We started from a nanobody set against a transcriptional regulator from Burkholderiales. Every structure and outcome here was computed, and none was measured in an assay.

The target: MAKPHDLHLFDWNKMIDSFHKESDRGAAVLVGGFVENYLGVYLQSLVVDLKVAEDLFQAVGPLSSFNQRIAVARAFGFISKGDYDDLNLIRRIRNHFAHHPLEASFSASPVAQLATRLSEQKTASESHLNSLEERNKLAYLYSCAQLCGRLHLRMEKREKAAEETRR

The starting nanobody: QVQLVESGGGLVQAGGSLRLSCGASGTDFYFVVMGWYRQASGKQRELVASIVGPDDTYYADSVKGRFTISRDNAKNTVYLQMNSLKPEDTAVYYCKAIAIVGLRLEKYWGQGTQVTVSS

Backbone model:
Amino acid sequence: MAKPHDLHLFDWNKMIDSFHKESDRGAAVLVGGFVENYLGVYLQSLVVDLKVAEDLFQAVGPLSSFNQRIAVARAFGFISKGDYDDLNLIRRIRNHFAHHPLEASFSASPVAQLATRLSEQKTASESHLNSLEERNKLAYLYSCAQLCGRLHLRMEKREKAAEETRR
Amino acid sequence: QVQLVESGGGLVQAGGSLRLSCGASGTDFYFVVMGWYRQASGKQRELVASIVGPDDTYYADSVKGRFTISRDNAKNTVYLQMNSLKPEDTAVYYCKAIAIVGLRLEKYWGQGTQVTVSS
């Protein structure tokens, strides 16, 4: 991650452009990885010493993994309980596809059961889609995008508050 | 293709209220972030309010407590309720959306609606 603070929401498109459309593994692994990285950007926006913060995210640092980022963000109240639940579902789905690249699917256990719990499952189920696989993939995609949108908005709130304090 | 159309602007006396609406048309899109910006004559466009999902909102300090952003997913519409209007709220108000279209994020702006607050 060359620019933690500069990872913009629209880097989403760079990620999408790097894989073939409609690949379930591509969606699960790369989109989930984007969320992991964006959560890292969010956590870095909360620090006061950027040089020290880099050490936290290094390979053996306390914020080097998705699980660690989620835990710390929730423990300190930087994300809501709903965010925490969605992030853990996203992490588990992404990890399953990463470890089972030939047999994992959005319509099979355990991914299907995890996807039914995602916050955007209702929105995906209201679309005119014909299959469970398509609905669960959309639920995952929409939950990831909404989560990144929420993190983006919270960073904007903090930046505006900090600017007003420094005036 | 998504199109955003603002409505509800107009002339109002200080202390009055207006409700802006931004309707979206098109197919196969999913809104991620929606917001209102404004641009007063001779000034830079500024963010007024944003909403992600039902509960995550942001308001500029100059409008906090007076303006409320909301959305109606069934109508693909975002609203800005503006109360206790002041002459300094006079501006062209623009709706902005960030949406997933296909798998990509796309940015859309409305054409703007004039709000004029007289003293």

Residues are numbered sequentially along each chain, with no antibody numbering scheme. The nanobody lay across a mostly helical surface. In CDR1, Y30 rested against the target's E120, T123, Y142 and Q146. CDR2 followed the target helix bearing R150, L153, R154 and K157, while CDR3 covered the stretch from L9 to D17. Each design was built on the best one so far, which we'll call the baseline.

## Design 1: V32W

With V32W, predicted binding went sharply downward. The binder's valine in CDR1 had touched only the target's A145, whereas tryptophan also reached L9, Q146 and G149. More contact was no help, perhaps because the ring crowded a spot where the binder already sat close to the helix.

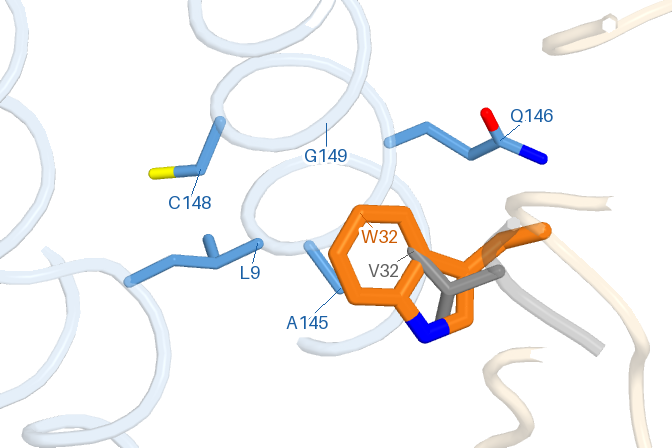
V32W beside target L9, A145, Q146, C148 and G149, with the old side chain gray, the new one orange and target residues blue. These views use one predicted model apiece and draw its polar contacts as dashes; the text counts only contacts that most of the models share.

## Design 2: G53L

The G53L variant was predicted to bind about as tightly as the baseline. This CDR2 glycine had only grazed the target's Q146. Leucine made a backbone hydrogen bond to target R150, and the binder's P54 settled against that arginine, but the binder's D56 lost its salt bridge to it. Those changes may have cancelled out.

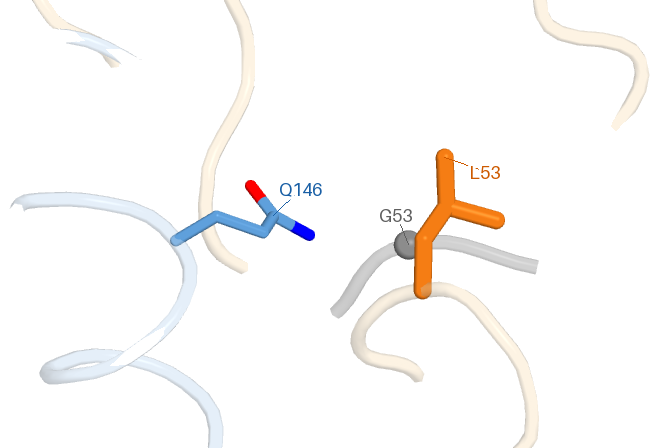
G53L with target Q146.

## Design 3: E106V

The sequence containing E106V bound with essentially unchanged tightness in the model. Glutamate and valine alike merely brushed the target's F10, so this CDR3 side chain seemed to matter little.

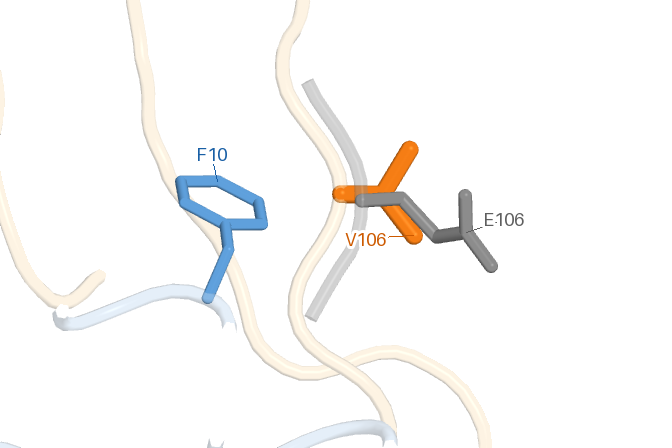
E106V with target F10.

## Design 4: L105N

For L105N, the predicted direction was steeply down. In CDR3, leucine had nestled against the target's L9, F10 and W12. Asparagine kept W12 and the backbone hydrogen bond to target N13 but let go of the other two. A small polar amide was probably a poor cover for that greasy patch.

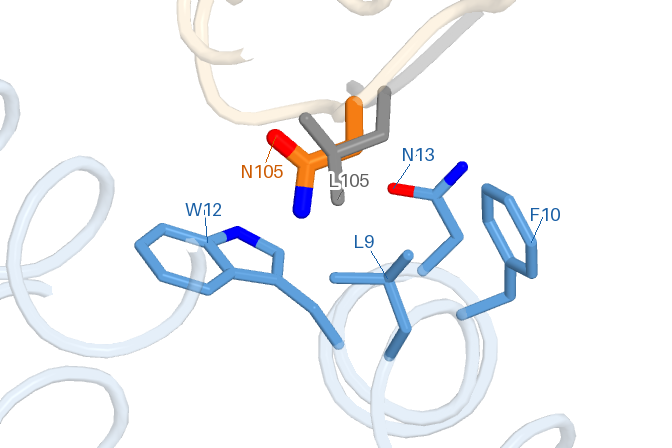
L105N with target L9, F10, W12 and N13.

## Design 5: D56K

The D56K variant was expected to bind less tightly than the baseline. The CDR2 aspartate had formed salt bridges with the target's R150 and R154. Lysine still lay against R150 but could form neither, and it put a positive charge beside two others, a likely reason for the drop.

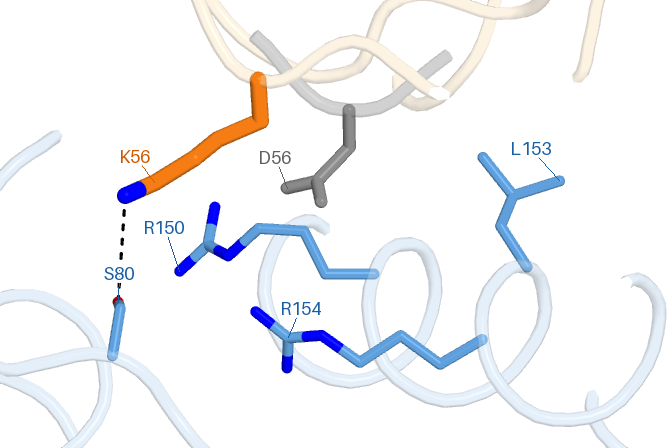
D56K with target S80, R150, L153 and R154.

## Design 6: R104V

The sequence containing R104V was modelled as binding more loosely. Valine kept this CDR3 position against the target's N13 and added I16, but gave up arginine's salt bridge to D17. The binder's I98 and L105 also slipped off target F10, so the cost may have combined a lost charge pair with looser packing.

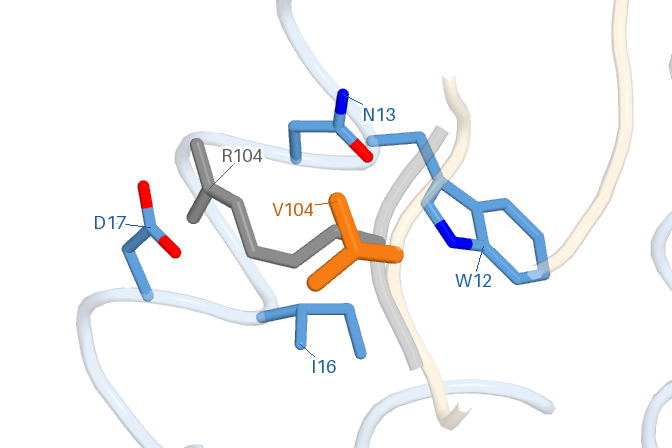
R104V with target W12, N13, I16 and D17.

## Design 7: K107R

K107R left predicted binding about level. Both long, positive side chains leaned on the target's F10, and this end of CDR3 gained nothing new.

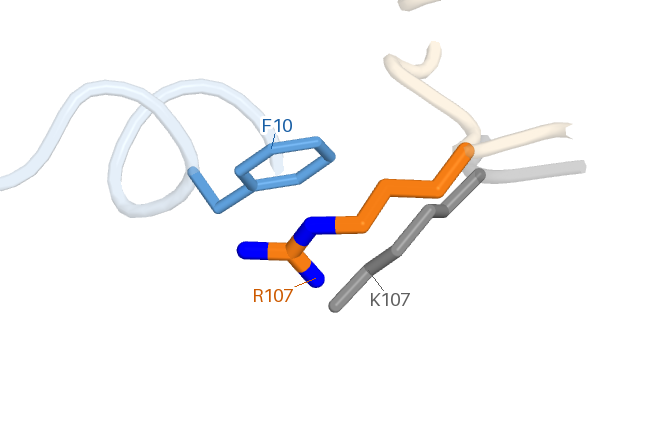
K107R with target F10.

## Design 8: Y30W

The Y30W variant had roughly the baseline's computed affinity. Tryptophan stayed on the target's T123 and Y142 but lost tyrosine's contacts with E120 and Q146, hydrogen bonds included. That suggested those bonds were dispensable as long as a broad ring remained.

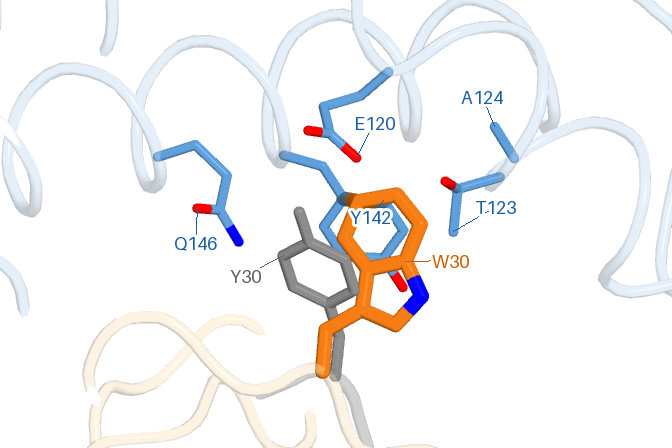
Y30W with target E120, T123, A124, Y142 and Q146.

## Design 9: L103F

The sequence containing L103F was predicted to bind more tightly. Phenylalanine preserved this CDR3 position's backbone hydrogen bond to the target's W12 and its contact with I16, and stretched on to K137 and L141. The larger ring plausibly buried surface that leucine had left open. Although the binder's D56 lost its salt bridge to target R150, this became the baseline.

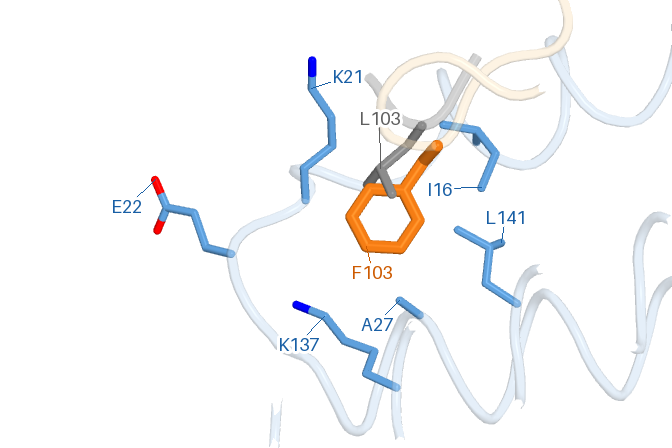
L103F with target I16, K21, E22, A27, K137 and L141.

## Design 10: Y30F and I98L

With Y30F and I98L together, predicted binding moved upward. Without the hydroxyl, F30 made no hydrogen bonds to the target's E120 and Q146, yet still pressed against both, along with T123 and Y142. In CDR3, L98 lay on target F10 just as isoleucine had. These contacts didn't explain the gain, and neither edit was tested alone, so neither could take the credit. Both were carried forward.

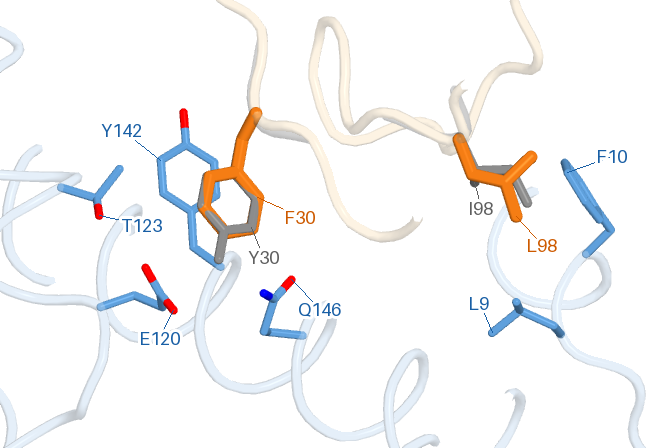
Y30F and I98L with target L9, F10, E120, T123, Y142 and Q146.

## Design 11: F30T

The F30T variant was predicted to bind far less tightly than the baseline. Threonine held on to the target's Y142 but lost E120, T123 and Q146, and the binder's nearby contacts rearranged. It was presumably too short to span a site that the aromatic rings had covered.

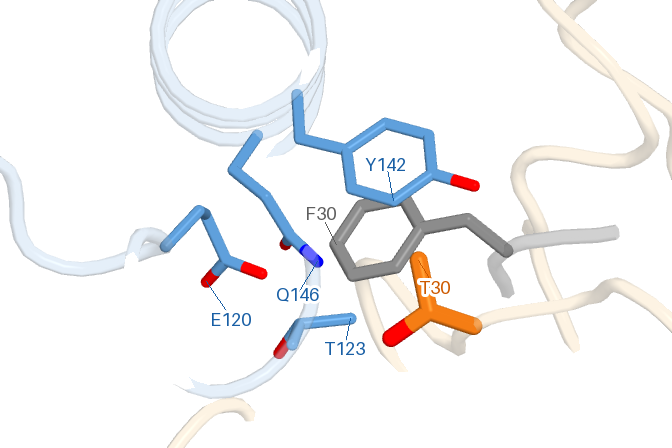
F30T with target E120, T123, Y142 and Q146.

## Design 12: Y58L

The sequence containing Y58L bound more tightly in the model. In the baseline, this CDR2 tyrosine lay along the target's K157 and K160. Leucine sat on L153 and K157 instead, and the binder's framework residue D61 gained a salt bridge to K160. The smaller side chain may have suited the hydrophobic L153 while freeing that lysine to pair. This was the new baseline.

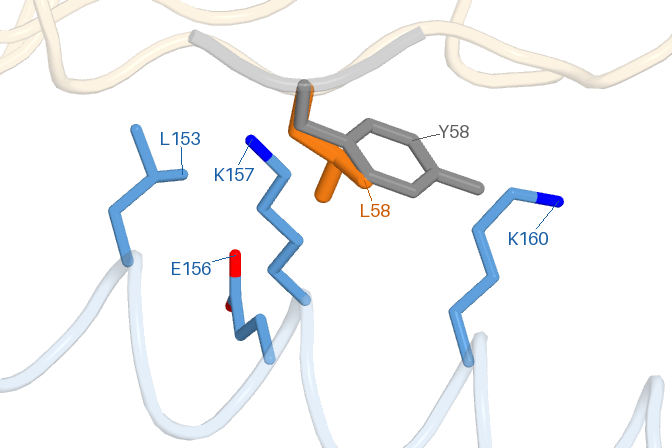
Y58L with target L153, E156, K157 and K160.

## Design 13: F30R

For F30R, predicted binding headed down. Arginine formed a salt bridge with the target's E120 and kept T123 and Y142, but no longer rested on Q146. Tryptophan had also left Q146 without penalty, so the missing aromatic ring was the likelier cause, and the new charge pair did not make up for it.

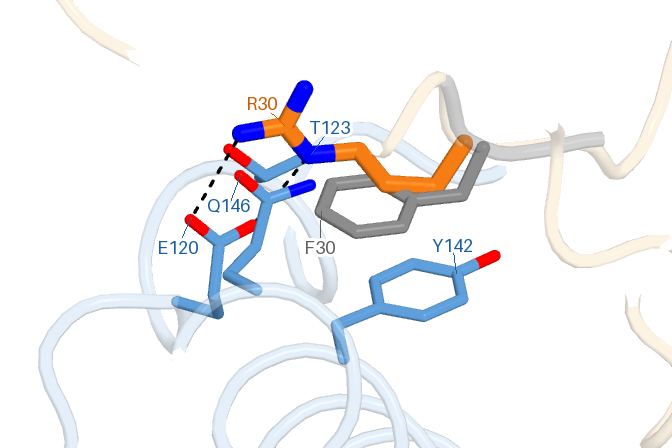
F30R with target E120, T123, Y142 and Q146.

## Design 14: F103L

The F103L variant, which restored the original residue, was expected to bind less tightly than the baseline. By now phenylalanine touched the target's I16, F19, K21, K137 and L141. Leucine retained I16, K21 and the backbone bond to W12, but fell short of the rest. This supported the idea that the ring's reach mattered.

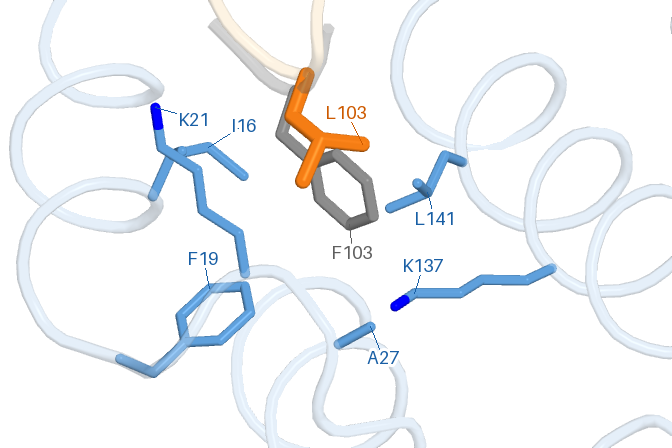
F103L with target I16, F19, K21, A27, K137 and L141.

## Design 15: S50Y

The sequence containing S50Y was modelled as binding much more loosely. Serine, at the base of CDR2, had scarcely reached the target's L153, while tyrosine packed against it. That contact alone didn't explain the loss, though the ring may have been too bulky for the space.

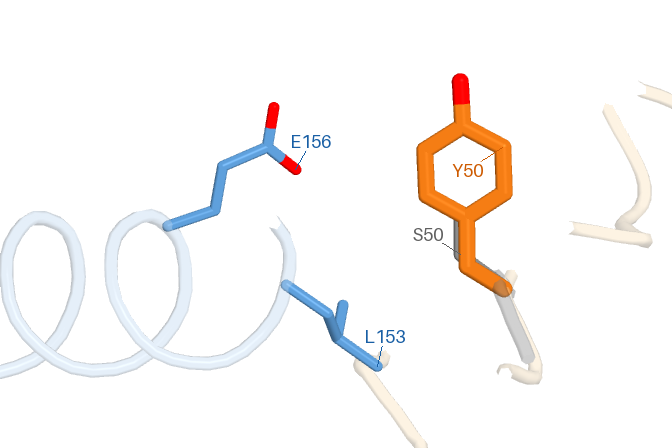
S50Y with target L153 and E156.

## Design 16: V32I

V32I sent predicted binding in no clear direction. Isoleucine kept the target's A145 and added Q146. Apparently there was room here for one more carbon, unlike a whole tryptophan ring, but no reward for it.

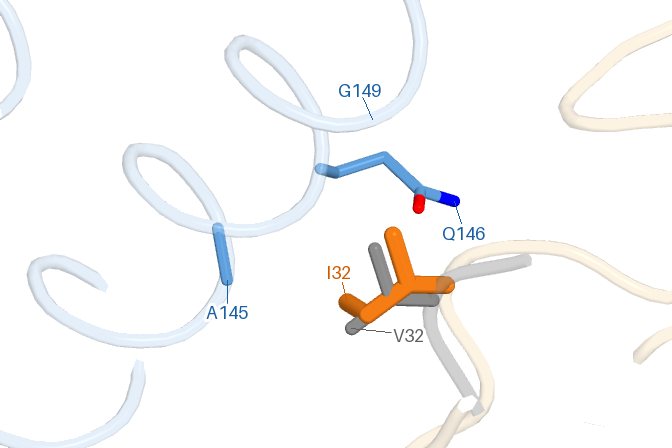
V32I with target A145, Q146 and G149.

## Design 17: S50G and D56G

The variant with S50G and D56G was predicted to bind less tightly than the baseline. Position 50 remained barely in reach of the target's L153, while G56 lost both the contact with R150 and the salt bridge to R154. The binder's T57 and D61 also lost their bonds to target K157 and K160. Removing the aspartate could account for the drop, in line with D56K, but two glycines may also have loosened CDR2, and we couldn't separate the edits.

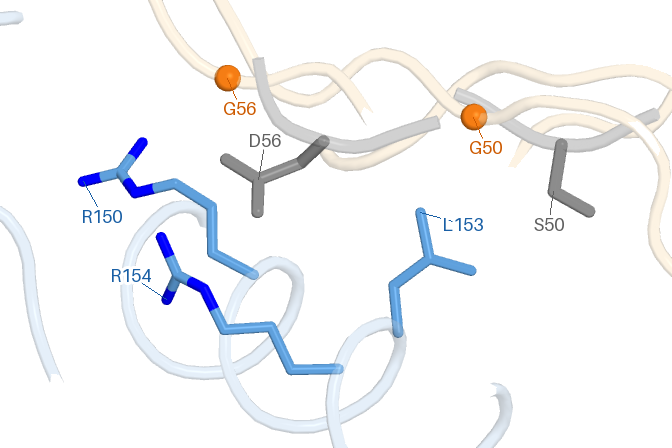
S50G and D56G with target R150, L153 and R154.

## The final design

The best overall was design 12, which carried Y30F, Y58L, I98L and L103F. It was predicted to bind far more tightly than the starting nanobody, and its interface was modelled with confidence.

Its sequence: QVQLVESGGGLVQAGGSLRLSCGASGTDFFFVVMGWYRQASGKQRELVASIVGPDDTLYADSVKGRFTISRDNAKNTVYLQMNSLKPEDTAVYYCKALAIVGFRLEKYWGQGTQVTVSS

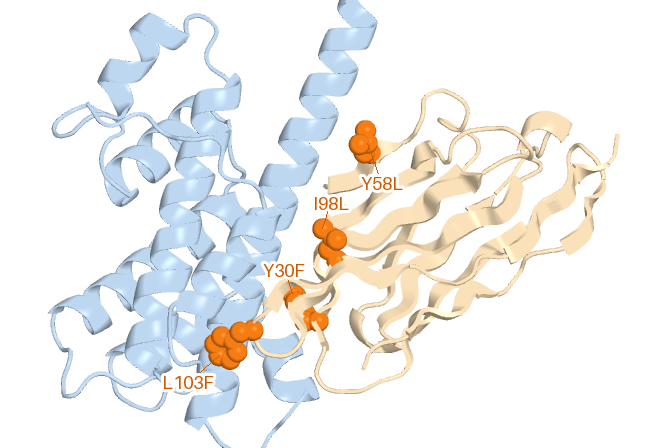
The whole final complex, with the target pale blue, the binder pale orange and the side chains that differ from the start as orange spheres.

So what did this target want? The predictions favored hydrophobic side chains sized to their sites. In CDR3, that meant phenylalanine at 103, reaching from the target's I16 to K137 and L141, and leucine at 105, covering L9, F10 and W12. In CDR1, they favored an aromatic ring at 30, against target T123 and Y142, and a compact valine or isoleucine at 32, over A145. In CDR2, leucine at 58 did better than tyrosine beside target L153 and K157.

Around that packing, the predictions favored complementary charges: aspartate at binder position 56, facing the target's R150 and R154, and arginine at 104, facing D17. Binder positions 53, 106 and 107 accepted the replacements tried, without benefit.

The things to avoid, by these predictions, were bulky rings at binder positions 32 and 50, a small polar residue at 105, a short or charged replacement for the ring at 30, and a positive charge at 56. An added contact paid off only when the side chain seemed to suit the space and chemistry around it.